The site on archaeal elongation factor 1-beta posed a problem of mixed chemistry. A loop phenylalanine and several aliphatic side chains lay among aspartate, glutamate and lysine residues, so a binder had to cover a greasy surface while accommodating charges that are costly to take out of water. The binder here was a nanobody of 118 residues.

The target sequence: MGRVLVTLKILPDGVESNLDELTEKLKNLDVGKFNSIEKEPIAFGLVALKPSYVVEDSGGVSDLLEEKAREIAGVKAAEVVDATLV

The starting nanobody: QVQLQESGGGLVQAGGSLRLSCAASGSTSGIFVMGWYRQAPGKEREFVAAIFDDGETNYADSVKGRFTISRDNAKNTVYLQMNSLKPEDTAVYYCAVLKVDNGPHFYWGQGTQVTVSS

Residues are numbered sequentially along each chain, not by an antibody scheme. Every structure and outcome below reflects how a prediction model saw the interface, and none was measured at the bench.

In the starting complex, the binder's Val33, Tyr37, Phe47, Ala50, Ala96, Leu98 and Phe106 surrounded target Phe44, whose backbone made hydrogen bonds with binder Tyr37 and Asn58. Nearby, binder Phe32 lay across target Leu11, Asp13, Leu46 and Lys76, and binder Asp53 formed a salt bridge with that lysine. Each variant was built on the best design so far and compared with it.

The first variant was F52T/A96Y. Phe52 in CDR2 had rested on target Gly14, Val15 and Leu46, and Ala96 in CDR3 on target Phe44. Predicted affinity was far lower, and the model could not place the binder with confidence. Either losing a ring at 52 or adding one at 96 could have been responsible, and this pair alone could not separate the two.

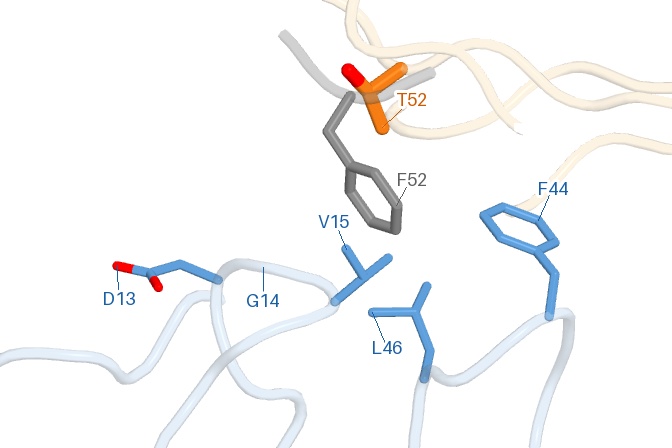
The F52T change, with the old side chain in gray, the new one in orange, and target residues including Gly14, Val15 and Leu46 in blue. In every panel, a dashed line is a polar contact in that particular model; some don't hold up in repeat predictions, and the text doesn't count them.

V33I added a methyl group to a CDR1 residue that touched target Phe44. It scored about level with the starting design and was not kept. Isoleucine met the same ring, which suggested room for the extra carbon but little to gain from it.

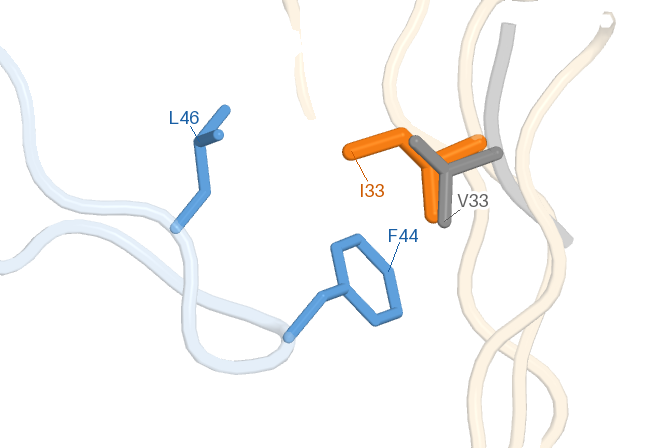
V33I beside target Phe44 and Leu46.

E56R reversed a CDR2 charge that had sat close to target Glu16. Predicted affinity was essentially unchanged, so the starting design stayed. The arginine removed the pairing of like charges and made a hydrogen bond to the backbone of target Asp13, but competition from water may have limited the benefit.

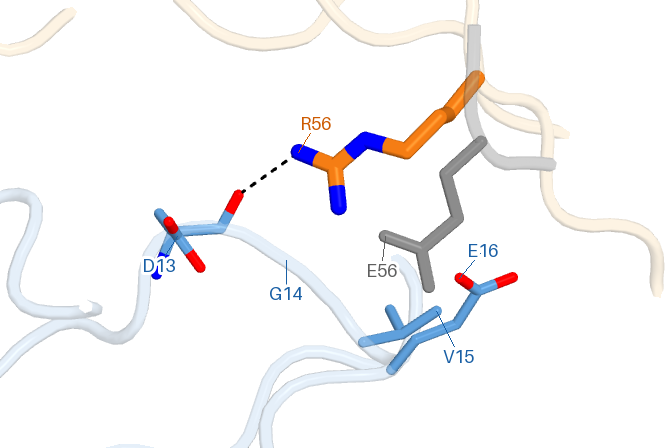
E56R with the target loop from Asp13 to Glu16.

E56R/N58Y combined that reversal with a change at CDR2 Asn58, which had touched target Val15 and bonded to the backbone of target Phe44. The pair was predicted to be tolerated, without a gain, and was set aside. Arg56 again reached the target's Asp13 backbone, while Tyr58 kept the Val15 contact but lost the hydrogen bond. Farther off, binder Val100 and Pro104 came against target Lys76 and Lys9, respectively. Gains and losses may have roughly cancelled.

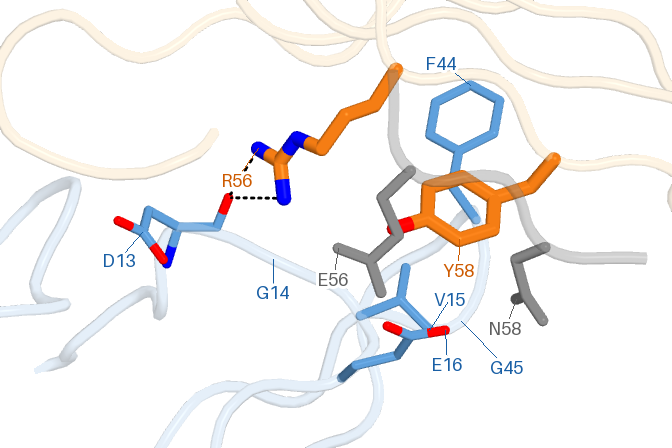
E56R/N58Y near target Asp13, Val15, Glu16 and Phe44.

A96Y was then made alone, replacing the methyl group that touched target Phe44 with a phenolic side chain. By the model, this variant was far less likely to bind, and no reliable arrangement of the complex emerged. The tyrosine probably filled space that the target's ring needed. It was enough to account for the first variant's result, leaving the effect of F52T unknown.

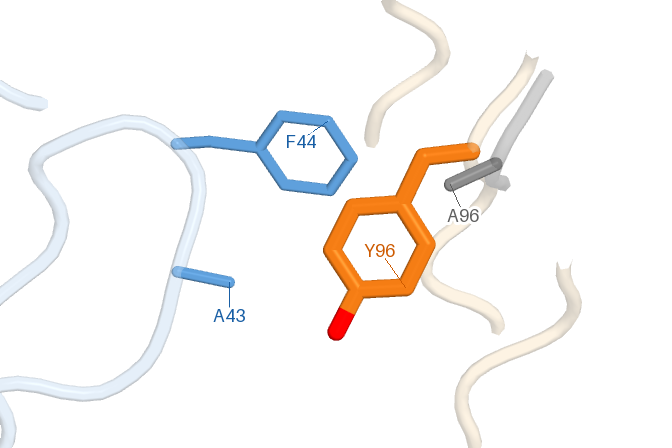
A96Y next to target Ala43 and Phe44.

V33T/G35L altered CDR1, where Val33 lay against target Phe44 and Gly35 only grazed it. The pair scored far below the starting design, with no trustworthy pose to inspect. Leucine may have crowded the pocket, or threonine may have made its wall too polar, but neither was tested alone.

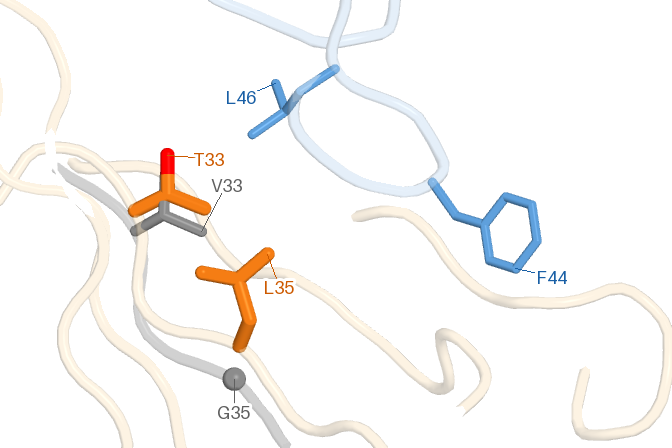
V33T/G35L with target Phe44 and Leu46.

F52Y put a hydroxyl on the ring that covered target Gly14, Val15 and Leu46. The variant was predicted to bind more weakly. Tyrosine kept those contacts and even added a hydrogen bond to the target's Phe44 backbone, so the contacts did not explain the loss. Possibly the new bond did not repay the cost of stripping water from the hydroxyl.

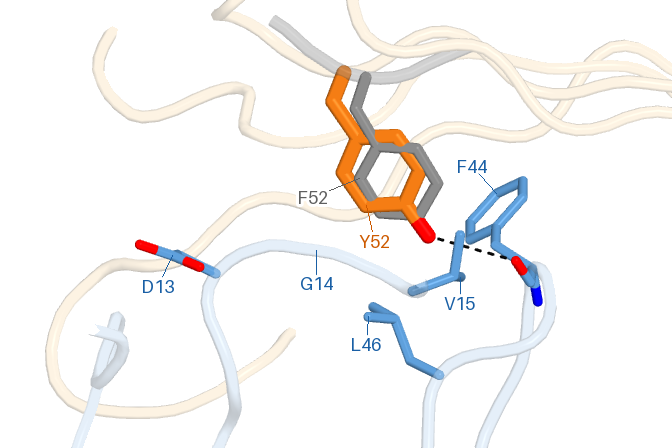
F52Y among target Gly14, Val15, Phe44 and Leu46.

P104I replaced a CDR3 proline that had only brushed target Glu79. Predicted affinity was higher, and this became the best design so far. Ile104 settled onto target Lys9 and Leu11. Binder Val100 also gained contact with target Ala77, while binder Phe106 traded target Phe44 for Ile42. A longer hydrophobic side chain, perhaps helped by a freer backbone, seemed to let CDR3 cover more of the target's strands.

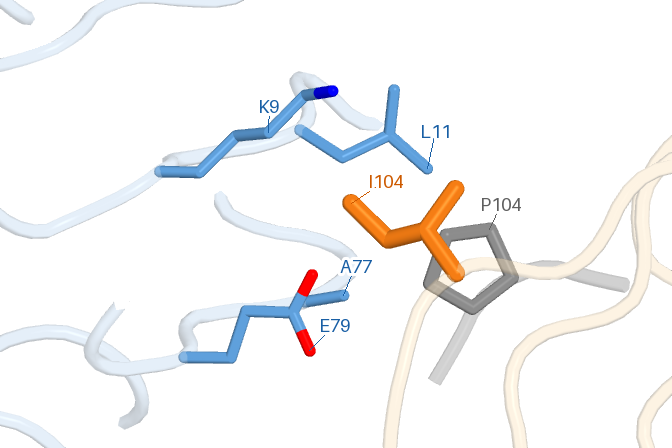
P104I with target Lys9, Leu11, Ala77 and Glu79.

F32S/I104V shortened two side chains of that design. Phe32 in CDR1 had been covering target Leu11, Asp13 and Lys76, and Ile104 target Lys9 and Leu11. The changes were predicted to be severely damaging. Ser32 scarcely reached Lys76, Val104 scarcely reached Leu11, and the shifts at binder Val100 and Phe106 were undone. Uncovering the patch around target Leu11 was the likely cause, though the share of each change was unclear.

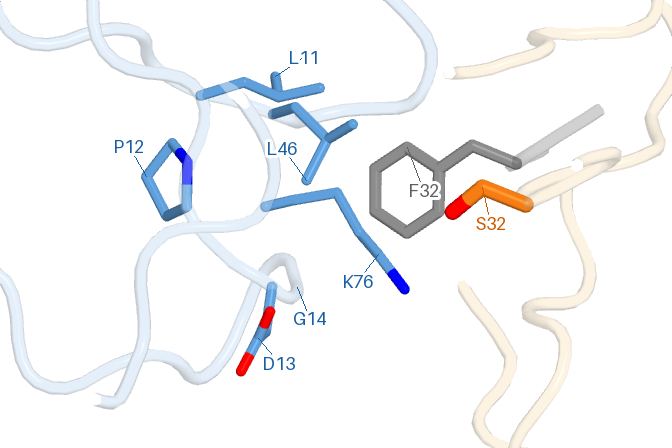
F32S with target residues including Leu11, Asp13, Leu46 and Lys76.

H105R changed a CDR3 residue that had no consistent partner on the target. It scored above the P104I design and was carried forward. Arg105 formed a salt bridge with target Glu79, and the backbone of binder Ile104 made a hydrogen bond to the same residue. Binder Phe32 and Phe106 also regained target Leu46 and Phe44, respectively. Arginine is longer than histidine and more reliably charged, which probably let it fasten the loop to this acidic spot.

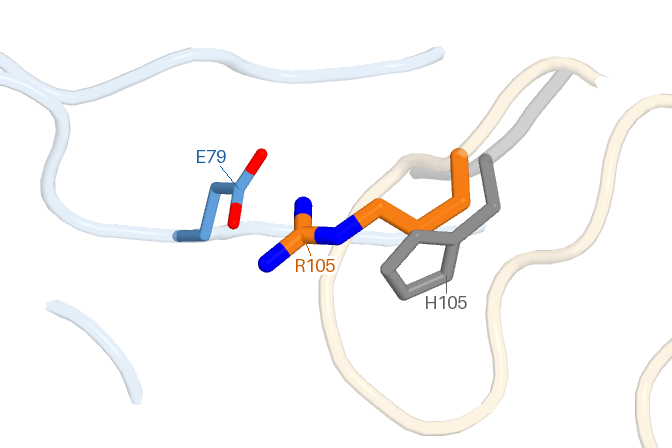
H105R and target Glu79.

L98I moved the branch point of a CDR3 side chain that lay against target Phe44. The variant was about as likely to bind, by the model, and leucine was retained. Isoleucine touched the same ring, so either shape apparently served as a nonpolar wall.

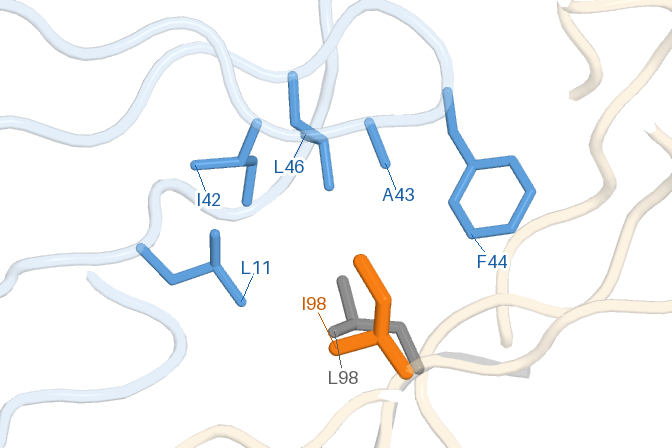
L98I near target Ile42, Ala43 and Phe44.

D53W put an indole in place of the CDR2 carboxylate that paired with target Lys76. Predicted affinity was lower. The salt bridge was gone and the tryptophan made only glancing contact with the lysine, so its large surface seemingly offered little in exchange for the charge.

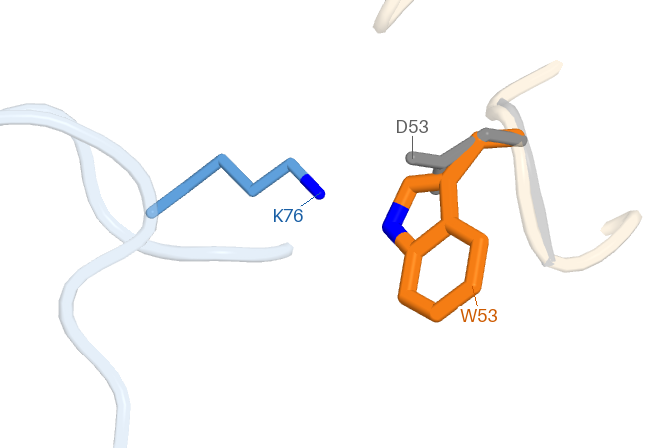
D53W and target Lys76.

G35Y/A50K enlarged two small residues near target Phe44, where Gly35 had been just within reach and Ala50 of CDR2 in direct contact. The variant was predicted to bind far more weakly, and the model found no convincing way to dock it. Both side chains could have obstructed the pocket, and lysine would also have brought a charge into nonpolar surroundings.

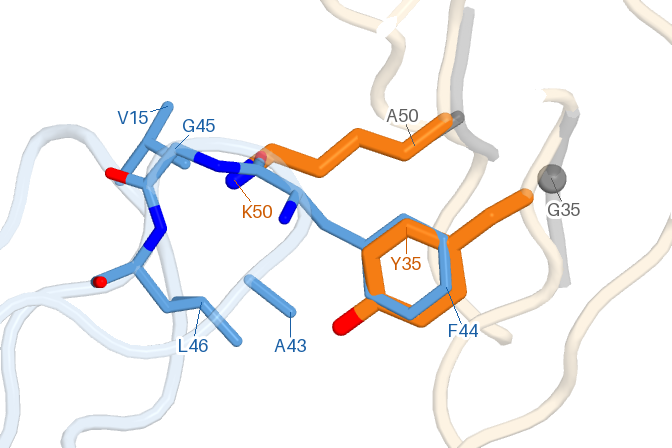
G35Y/A50K laid onto the earlier design's pose, with target Val15, Phe44 and Leu46 among the residues drawn.

V97D/V100I changed two CDR3 valines. Val97 had made marginal contact with target Phe44, and Val100 had rested on target Lys76 and Ala77. This pair scored below the best design so far. Ile100 extended its contacts to target Leu11 and Asp97 stayed marginal, but binder Arg105 lost its salt bridge to target Glu79. One or both changes may have shifted the loop.

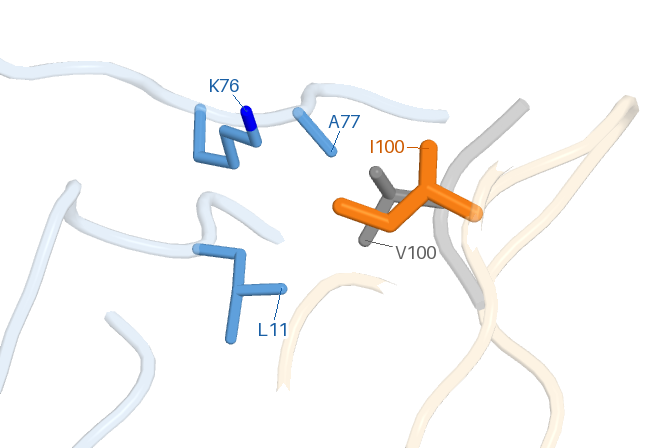
V100I with target Leu11, Lys76 and Ala77.

M34I/G103D involved Met34 in CDR1 and Gly103 in CDR3, which had only skimmed target Phe44 and Glu79, respectively. The model judged this variant less likely to bind. Both new residues remained peripheral, and the bridge from binder Arg105 to target Glu79 again disappeared. Asp103 might have repelled the glutamate or restricted the loop, although a contribution from Ile34 could not be excluded.

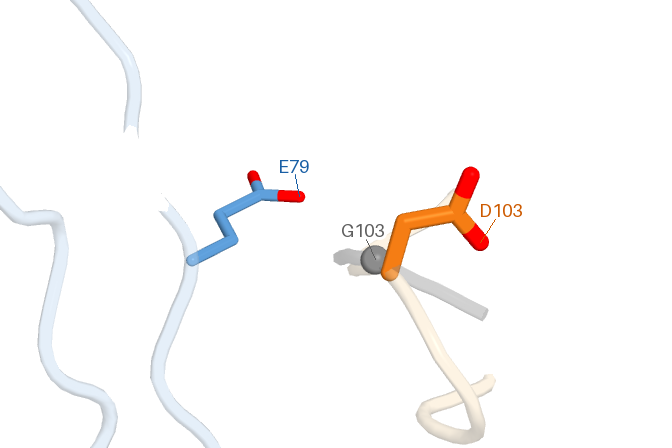
G103D and target Glu79.

E56R/N58Y was next made on the design carrying P104I/H105R. Here Glu56 had no lasting target contact, and Asn58 bonded to the backbone of target Phe44. The variant was predicted to bind more tightly, and both changes were kept. Arg56 made a hydrogen bond to the target's Asp13 backbone and Tyr58 lay on target Val15, while binder Ile104 lost its packing against target Glu79 but kept the backbone bond. The new residues had made the same contacts when this pair was neutral, so those contacts did not explain the difference. Perhaps a better anchored CDR3 allowed them to count for more.

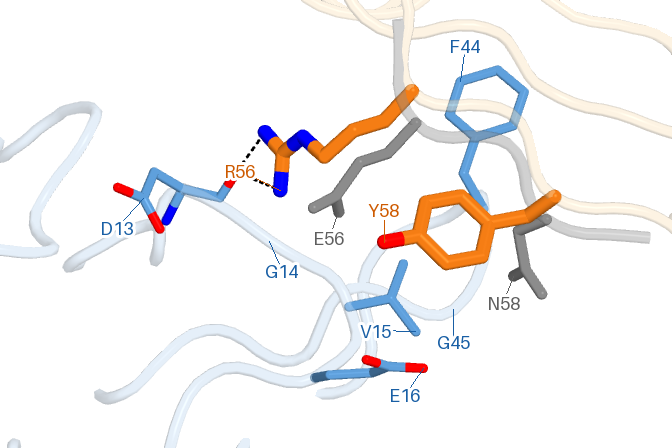
E56R/N58Y with target Asp13 to Glu16, Phe44 and Gly45.

L98I was also repeated on the new background, where Leu98 touched target Ile42 as well as Phe44. Predicted affinity hardly moved, and leucine stayed. Isoleucine kept only the Phe44 contact, suggesting that the one with Ile42 was worth little.

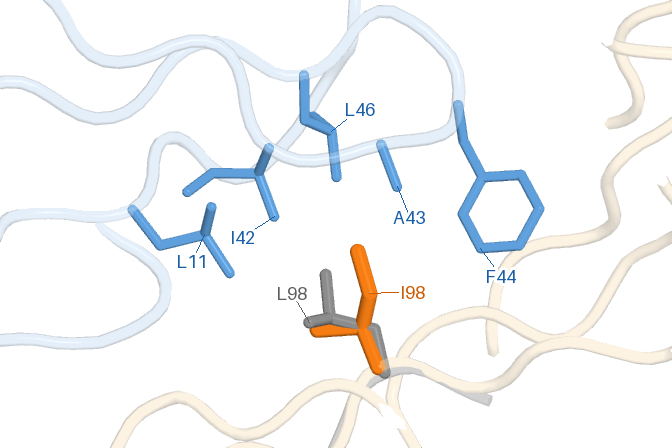
L98I among target Leu11, Ile42, Phe44 and Leu46.

V100T exchanged a methyl for a hydroxyl on the side chain lying against target Lys76 and Ala77. The change was predicted to be tolerated but brought no advantage and was not adopted. Threonine held on to Ala77 alone, and the position was probably exposed enough to accept a polar group.

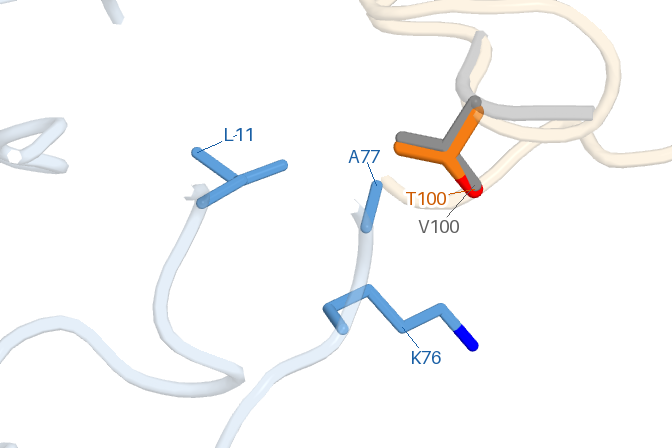
V100T beside target Leu11, Lys76 and Ala77.

The best design overall carried E56R/N58Y/P104I/H105R. Its predicted affinity was far higher than that of the starting nanobody, and its interface was modelled with confidence.

The final sequence: QVQLQESGGGLVQAGGSLRLSCAASGSTSGIFVMGWYRQAPGKEREFVAAIFDDGRTYYADSVKGRFTISRDNAKNTVYLQMNSLKPEDTAVYYCAVLKVDNGIRFYWGQGTQVTVSS

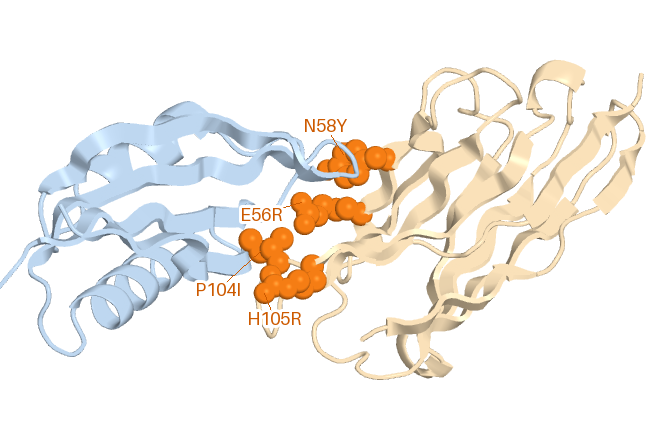
The whole final complex, with the target in pale blue, the binder in pale orange, and the side chains that differ from the start as orange spheres.

Taken together, the predictions favored a binder that offered target Phe44 an open, nonpolar pocket, with small residues at binder positions 35, 50 and 96 and walls formed by Val33, Tyr37, Phe47, Leu98 and Phe106. Isoleucine was acceptable at 33 or 98. Around the pocket they favored phenylalanine over tyrosine at 52, and hydrophobic cover for target Leu11 from binder Phe32 and Ile104. At the charged edges they favored binder Asp53 opposite target Lys76 and binder Arg105 opposite target Glu79. Binder Arg56 and Tyr58 helped as a pair once the CDR3 changes were present, and position 100 accepted valine or threonine.

The things to avoid, by the model, were bulk at the small pocket positions (shown in isolation only at 96), shrinking 32 and 104 together, and changes that cost either salt bridge. An extra hydrogen bond or contact was not by itself a sign of higher predicted affinity.